A minibinder against a CheW-like domain from Oceanospirillum

The target is a CheW-like domain-containing protein from Oceanospirillum, and the sequence used may be just one domain of it. Its site is made largely of strands, with short helices and loops alongside, and mixes nonpolar side chains with charged ones. All structures and binding outcomes here come from computer prediction, not measurement.

Target sequence: MQHHSWCDQWVSFCLAGEKYAHPVSSIKEVLHFQEPSSVPGATFEVQGILNVRGEVLTVISARRLMNLPEYDLIEASKIISIETCNGVCGIVVDSVEAIVNFEPSNIELPPNYDVDNIIQGTINHGGQLLIVANFLPHCEQVAGQM

Starting binder, 72 residues: SMAEKIFKELVEHYGEEYRDVFKEVIEIFLENGGKLEAEEVYEINKKLAKEKGLPEIDKVEFAVYVDRLKHN

The predicted pose of the binder on its target:
């Protein structure tokens, strides 16, 4: 399969007042938040599971994953559904804002860059700072354990 | 096909009342050679939903489906 230039499309979202961007390419859909069913023994970042149209979705709190304060804005929250080879994960975020476009080469990488890190770097897009995140590697790991 | 998969997912997500809207939107997209921008596809969807008295759906949620339709 030939790569298309569409790897420059991103979903922007918010966590704790900060703007983030995630690659569209691994996103299956964006859902309204629903309270997941808890799973005994799951890791801290796992809020539980949902049955979405007959498919199991492992629900992960982005705030827990990023070690950010919890808050109760469930009605505004969205779930970014990420499809992996090991299953589907849902990432709970405060809000989903827009589709934005920028080249991956324009991302400013951190000193300790690792492609498997959730935080990939930052970018100034239209005068606004976005924190670039990629949940796919973590979702693959979590979905494989469940 | 990818178009059939996306159509089914849209109907399952938003409900049977949108079936005719999504069918027509996807047909228009395909008749234009898959070249309409996501904003254009959304405006068509919004217009058709309004004609049937249906609520407007979330623009970003819909755009993710359009992106999948365009690139898969």
């Amino acid at each position: 399969m030939q790569h298309h230039s569409w790897c420059d499309q991103w979903v922007s979202f918010c966590l704790a007042g900060e703007k983030y961007a995630h690659p569209v390419s691994s996103i299956k859909e964006v859902l309204h938040f629903q309270e997941p069913s808890s799973v005994p023994g799951a890791t801290f970042e796992v809020q539980g599971i949902l049955n979405v149209r007959g498919e199991v979705l492992t629900v992960i709190s982005a705030r827990r994953l990023m070690n950010l304060p919890e808050y109760d804005l469930i009605e505004a929250s969205k779930i970014i559904s990420i499809e992996t080879c090991n299953g589907v994960c849902g990432i709970v975020v405060d809000s989903v804002e827009a589709i934005v476009n920028f080249e991956p080469s324009n991302i400013e990488l951190p000193p300790n860059y690792d492609v498997d890190n959730i935080i990939q770097g930052t970018i100034n897009h239209g005068g606004q700072l976005l924190i670039v995140a990629n949940f796919l590697p973590h979702c693959e790991q979590v979905a494989g354990q469940m | 096909s990818m178009a059939e998969k996306i159509f089914k997912e849209l109907v399952e997500h938003y409900g049977e009342e949108y079936r005719d809207v999504f069918k027509e939107v996807i047909e228009i997209f395909l008749e234009n050679g898959g070249k309409l921008e996501a904003e254009e596809v959304y405006e068509i969807n919004k217009k058709l939903a309004k004609e049937k008295g249906l609520p407007e759906i979330d623009k970003v949620e819909f755009a993710v489906y359009v992106d999948r339709l365009k690139h898969n």

The binder meets the site mainly through its fourth helix. Each step edits the best design so far, called the parent, and is judged against it.

The first step makes H13V and V60L. The binder's His13, in helix 1, grazes the target's Glu29, Val30, Leu31 and Arg53, while Val60, in helix 4, rests on the target's Val96 and Ala98. Carrying both edits, the binder is predicted to bind far less well than the parent. No reliable pose emerges. Leucine may be too long for its place against the strand, though the loss of histidine could also matter.

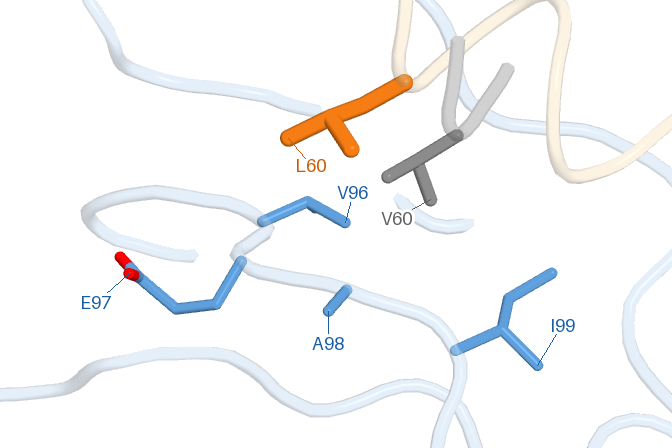
V60L beside the target's Val96, Glu97, Ala98 and Ile99, with the old side chain gray, the new one orange and target residues blue. Only one of the repeated predictions is pictured each time, with dashes for its possible hydrogen bonds; the text follows the consensus of the predictions, so the two can differ.

Step two makes E61D and D67L, both in helix 4. Glu61 lies against the target's Val30 and forms a salt bridge with Lys78, and Asp67 touches the target's Val24. The pair is predicted to enhance affinity, and the variant becomes the parent. Asp61 keeps the same partners, while Leu67 spreads across the target's Gln9, Val24 and Ile99. The binder's His13 gains a hydrogen bond to the target's Glu29, and its His71 now touches Ser5 and bonds to Gln9. Replacing a carboxylate with hydrocarbon on a largely nonpolar patch probably helps, but neither edit is tested alone.

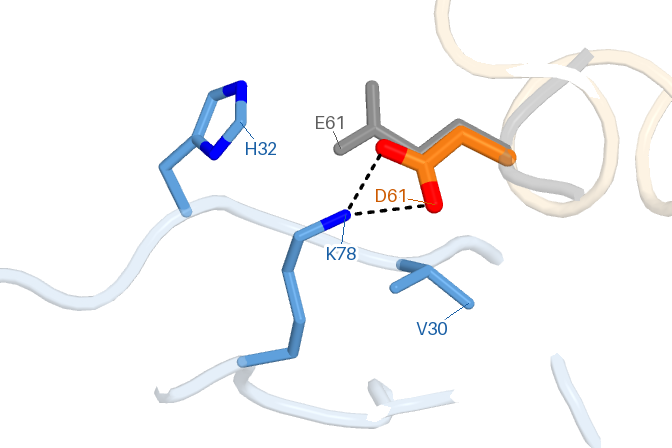
E61D with the target's Val30, His32 and Lys78.

Step three makes E12Q and A63L. In this parent, Glu12 of helix 1 only brushes the target's Arg53, and Ala63 of helix 4 touches the target's Ile99. Predicted affinity rises sharply, and both edits are carried forward. Gln12 and Leu63 have the same partners as before, so the contacts do not explain the gain. Leucine may cover Ile99 more fully than a methyl group can.

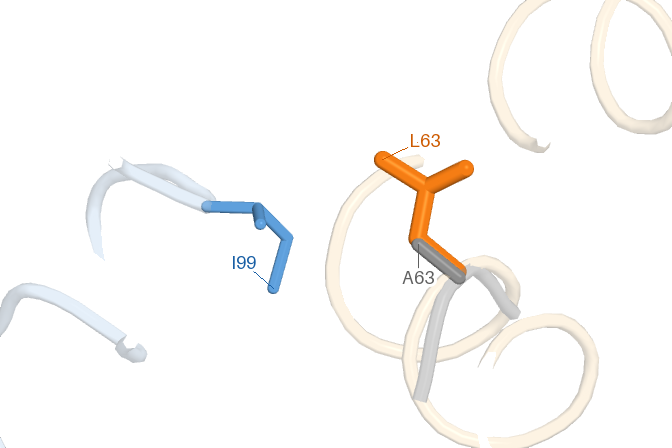
A63L with the target's Ile99.

Step four makes E37D and D61S. The binder's Glu37, in a loop, skims the target's Gln2, and Asp61 contacts the target's Val30 and Lys78. The predicted verdict is a much poorer binder, so the parent stays. Asp37 has no lasting contact, and Ser61 bonds to the Val30 backbone but gives up the salt bridge. A neutral hydroxyl is probably a poor substitute for an acid facing lysine.

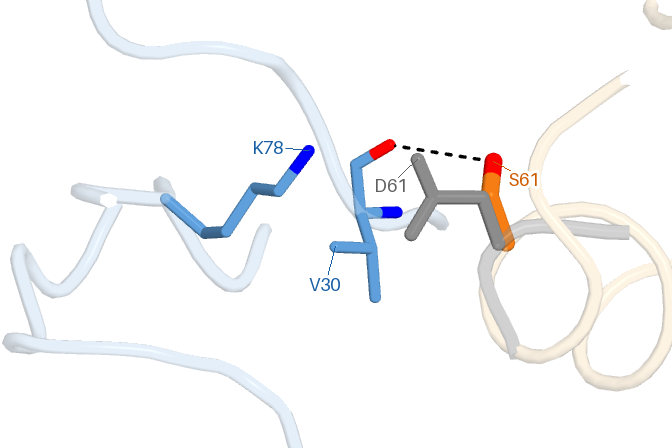
D61S with the target's Val30 and Lys78.

Step five makes Q12R and V60W. Gln12 has only slight contact with the target's Arg53, and Val60 now sits on the target's Val96, Ala98 and Ile99. With these edits, modelled binding is severely impaired. The binder finds no dependable placement. The indole ring may not fit where valine does, and Arg12 could be repelled by Arg53.

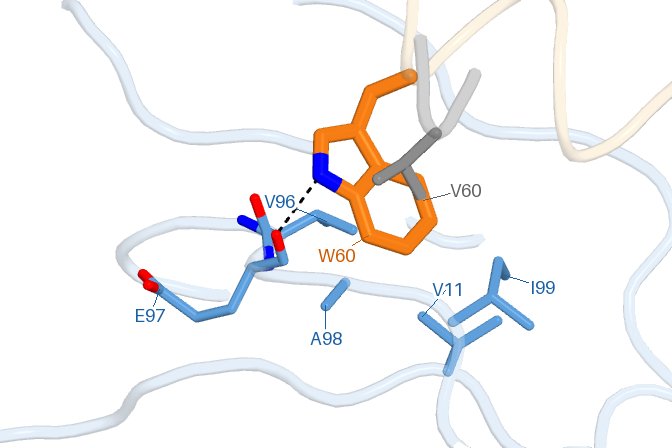
V60W with the target's Val11, Val96, Glu97, Ala98 and Ile99.

Step six makes E37W and L67V, changing the loop residue near the target's Gln2 and the leucine that covers Gln9, Val24 and Ile99. The combination is predicted to be strongly affinity-reducing. Its pose is uncertain. Valine is shorter than leucine and less favorable in a helix, but the bulky Trp37 may share the blame.

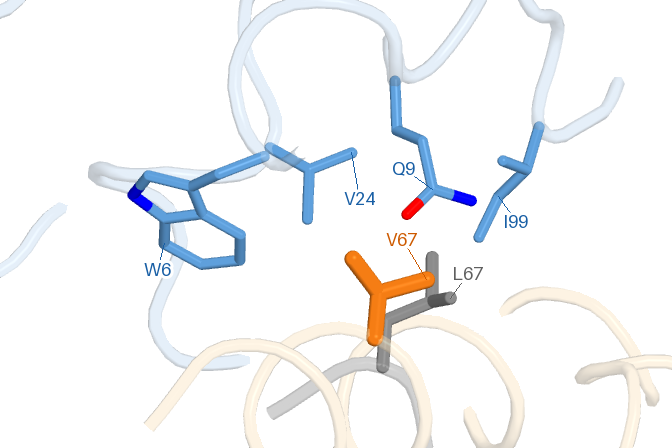
L67V with the target's Trp6, Gln9, Val24 and Ile99.

Step seven makes D58E and R68A. Asp58, in a binder loop, pairs with the target's Lys78. Arg68, in helix 4, lies along the target's Lys28 and hydrogen-bonds to its backbone. Computed affinity drops steeply. There is no trustworthy complex to inspect, but alanine cannot supply arginine's reach or side-chain hydrogen bond, and glutamate keeps the charge at 58 while possibly misplacing it.

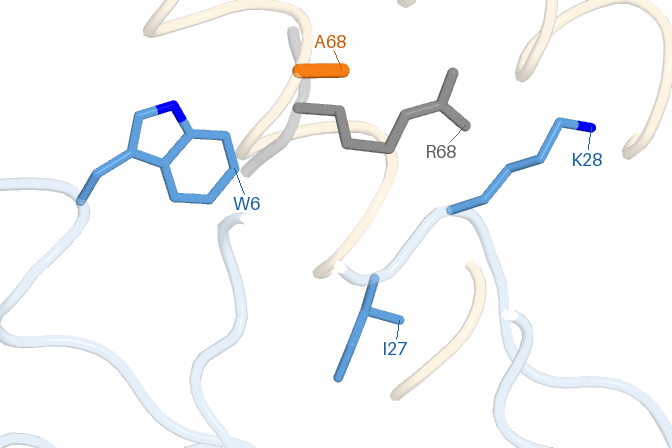
R68A, laid onto the parent's pose, with the target's Trp6, Ile27 and Lys28.

Step eight makes L63M and L67I, replacing the leucine on the target's Ile99 and the one spanning Gln9, Val24 and Ile99. This variant is predicted to be a poorer binder, and the parent is kept. Both new residues retain those contacts, and Ile67 also reaches the target's Trp6. No lost partner accounts for the decline, which suggests that shape matters as well as nonpolar character.

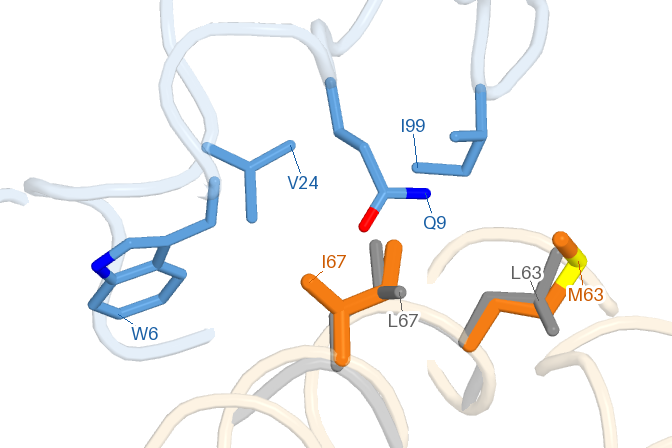
L67I and L63M with the target's Trp6, Gln9, Val24 and Ile99.

Step nine makes D61E and L67K. Asp61 holds the target's Val30 and Lys78, and Leu67 covers its Gln9, Val24 and Ile99. Relative to the parent, the binder is expected to bind much more weakly. Glu61 preserves the salt bridge, and Lys67 keeps leucine's partners, adds Trp6 and bonds to Gln9. However, the binder's His71 loses Ser5 and its own bond to Gln9, and Val60 loses Ile99. A charge on this patch may be costly and may unsettle the helix.

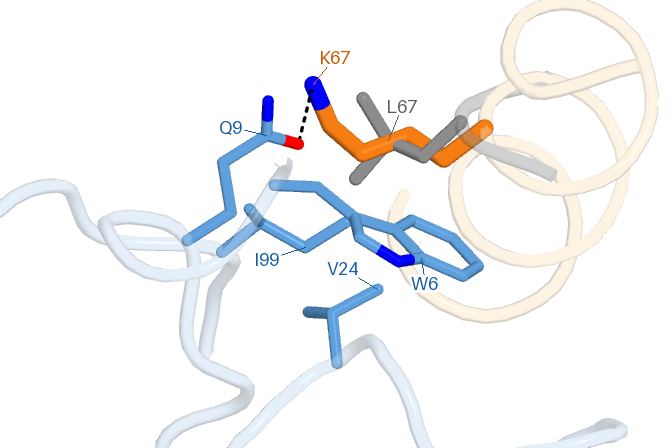
L67K with the target's Trp6, Gln9, Val24 and Ile99.

Step ten makes D58K and V64Y. Asp58 forms a salt bridge with the target's Lys78, and Val64, in helix 4, rests against the target's Ile27. The prediction marks the pair as heavily affinity-reducing. No convincing pose results. Lys58 would face a like charge, and tyrosine may crowd the space that valine occupies.

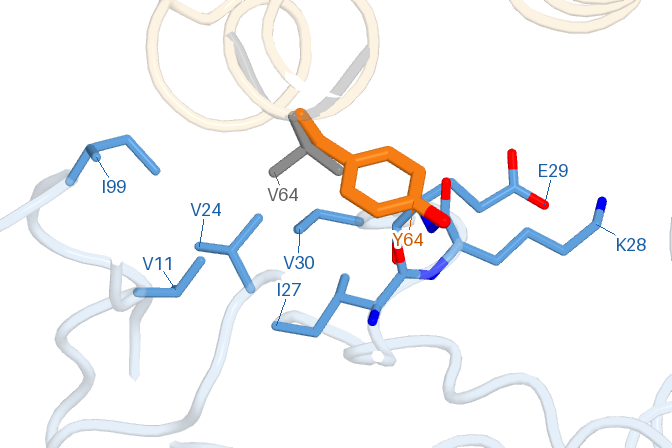
V64Y, laid onto the parent's pose, with the target's Val11, Val24, Ile27, Lys28, Glu29, Val30 and Ile99.

Step eleven makes E37I and V60L. Glu37 scarcely meets the target's Gln2, whereas Val60 is seated on its Val96, Ala98 and Ile99. Predicted affinity falls a long way. The binder cannot be placed with confidence. V60L has now fared badly with two different companions, which strengthens the suspicion that this spot has little spare room.

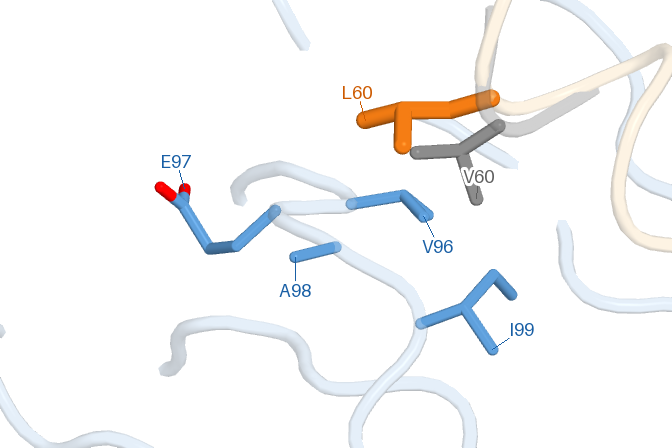
V60L with the target's Val96, Glu97, Ala98 and Ile99.

Step twelve makes V60T and R68T, altering the contact with the target's Val96, Ala98 and Ile99 and the backbone bond at its Lys28. The computed verdict is a greatly impaired binder. The pose is again unresolved. Threonine matches valine in size but brings a hydroxyl to a nonpolar surface, and at 68 it is probably too short to replace arginine.

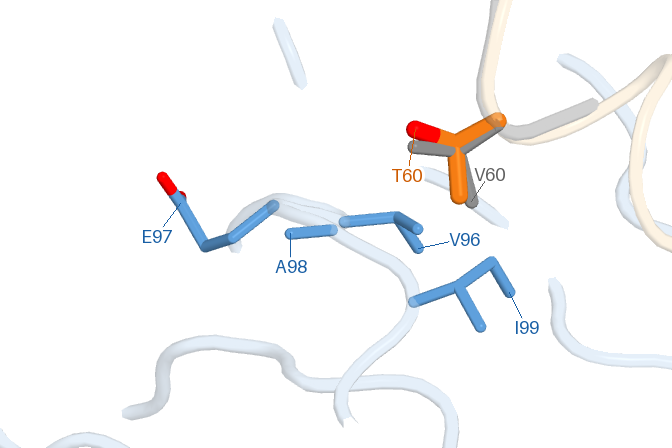
V60T, laid onto the parent's pose, with the target's Val96, Glu97, Ala98 and Ile99.

Step thirteen makes K70R and H71N at the end of helix 4. Lys70 has no steady partner in this parent. His71 lies on the target's Ser5 and Trp6 and bonds to Gln9 and the His4 backbone. Carrying these edits, the binder is impaired in predicted binding. Arg70 also finds no partner, while Asn71 keeps Trp6 and Gln9 but loses His4 and Ser5. The amide seems to do only part of the imidazole's job.

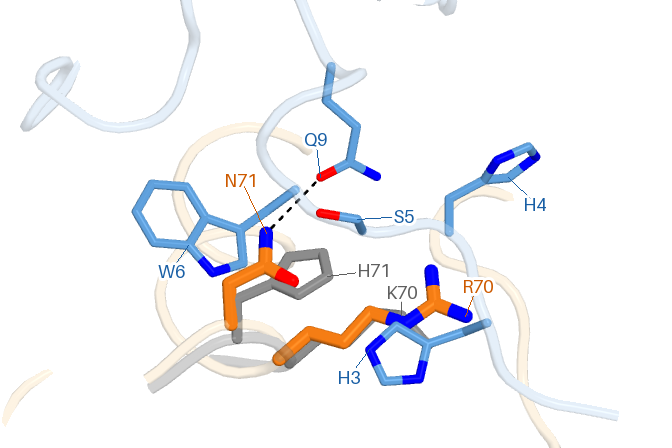
H71N and K70R with the target's His3, His4, Ser5, Trp6 and Gln9.

Step fourteen makes L67F and K70R, changing the leucine on the target's Gln9, Val24 and Ile99 and the unengaged lysine. Together they are predicted to reduce affinity greatly. No firm binding mode appears. Since K70R also occurs in the milder loss of step thirteen, the rigid phenyl ring is the likelier cause.

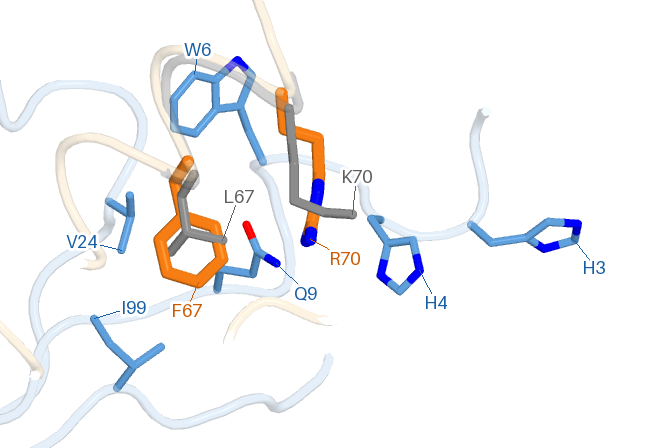
L67F and K70R with the target's His3, His4, Trp6, Gln9, Val24 and Ile99.

Step fifteen makes E9Y and V60W. The binder's Glu9, in helix 1, grazes the target's Lys28, and Val60 lies on its Val96, Ala98 and Ile99. Modelled affinity goes far down. The complex is poorly defined, as it is with Trp60 in step five. Crowding is again plausible, and removing an acid near Lys28 may add to it.

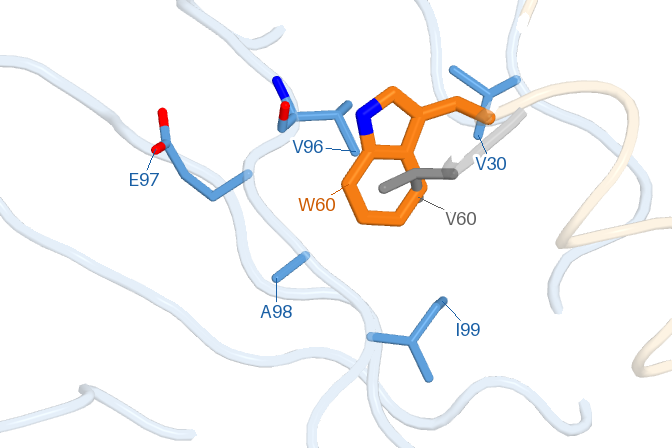
V60W with the target's Val30, Val96, Glu97, Ala98 and Ile99.

Step sixteen makes Q12M and L67F. Gln12 brushes the target's Arg53, and Leu67 contacts its Gln9, Val24 and Ile99. The variant is predicted to be a far weaker binder. Met12 settles against Arg53 and Phe67 keeps leucine's partners, but the binder's His71 loses its bond to Gln9. The ring may reach the patch only by disturbing the end of the helix.

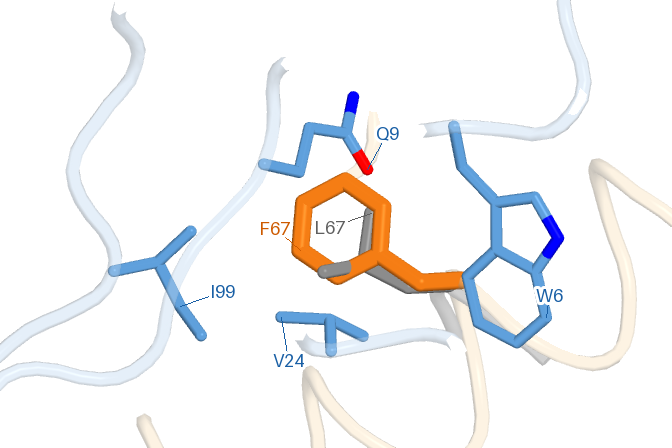
L67F with the target's Trp6, Gln9, Val24 and Ile99.

Step seventeen makes V64I and R68Y. Val64 touches the target's Ile27, and Arg68 holds its Lys28. With this pair, expected binding is much worse than the parent's. Ile64 shifts to the target's Val11, while Tyr68 lies on Trp6 and Ile27 and bonds to the backbones of Ser25 and Ile27. The binder's Asp61 gains a bond to the Val30 backbone, but loses Lys78 and approaches the like-charged Glu29. The new contacts apparently do not repay the poorer charge pairing and the loss of Lys28.

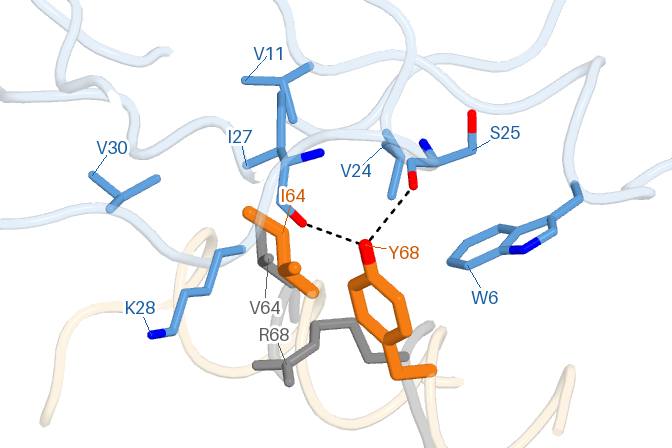
R68Y and V64I with the target's Trp6, Val11, Val24, Ser25, Ile27, Lys28 and Val30.

Step eighteen makes E37K and N72L. Both binder residues are peripheral, Glu37 skimming the target's Gln2 and the terminal Asn72 its Trp6. The edits are computed to be strongly affinity-reducing. No credible pose remains, which such slight contacts do not explain. Every variant replacing Glu37 fares badly, so it may support the binder's own fold, though it is never changed alone.

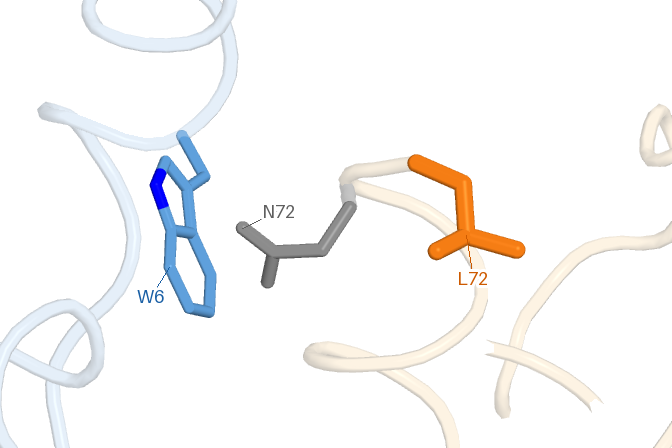
N72L with the target's Trp6.

Step nineteen makes E9Q and R68T. The binder's Glu9 lightly touches the target's Lys28, and Arg68 bonds to that residue's backbone. Predicted affinity is sharply lower. The placement is unreliable, as with Thr68 in step twelve. Both edits probably loosen the hold on Lys28, one by removing an opposite charge and the other by shortening the side chain.

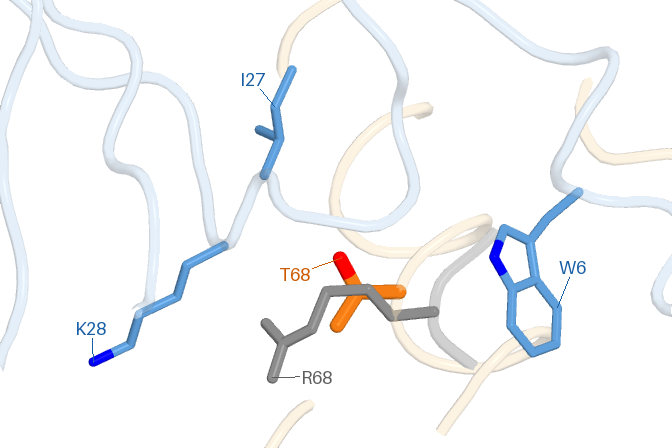
R68T with the target's Trp6, Ile27 and Lys28.

The best design is the one from step three, carrying E12Q, E61D, A63L and D67L. It is predicted to bind far better than the start, and its interface is modelled with confidence.

Final binder: SMAEKIFKELVQHYGEEYRDVFKEVIEIFLENGGKLEAEEVYEINKKLAKEKGLPEIDKVDFLVYVLRLKHN

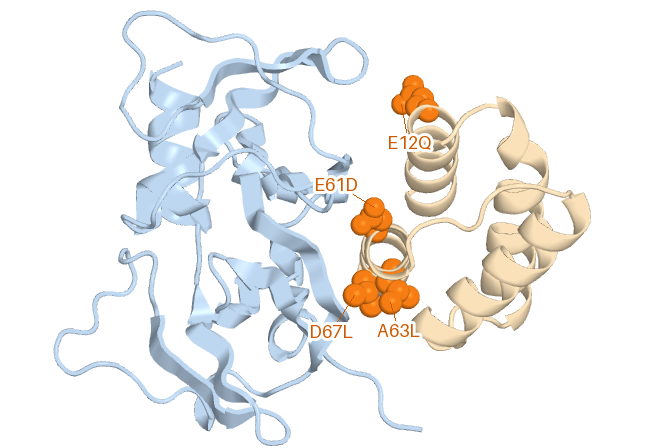
The whole final complex, with the target pale blue, the binder pale orange and the side chains that differ from the start as orange spheres.

Because edits always come in pairs, the preferences of single positions are inferences. The predictions favor a nonpolar face on helix 4 with closely fitted side chains: Val60 on the target's Val96, Ala98 and Ile99, Leu63 on Ile99, Val64 on Ile27, and Leu67 across Gln9, Val24 and Ile99. Around it they favor the binder's acidic Asp58 and Asp61 facing the target's Lys78, Arg68 reaching the Lys28 backbone, and His71 meeting His4, Ser5, Trp6 and Gln9. The binder's Tyr65 bonds to the target's Glu29, but is never varied.

They disfavor larger residues at binder positions 60 and 64, a hydroxyl at 60, and charged, aromatic or beta-branched residues at 67. They also count against giving up the acids near the target's Lys78 or replacing the binder's Arg68, His71 or Glu37. At this site, added contacts appear to be worth little when they disturb those already in place.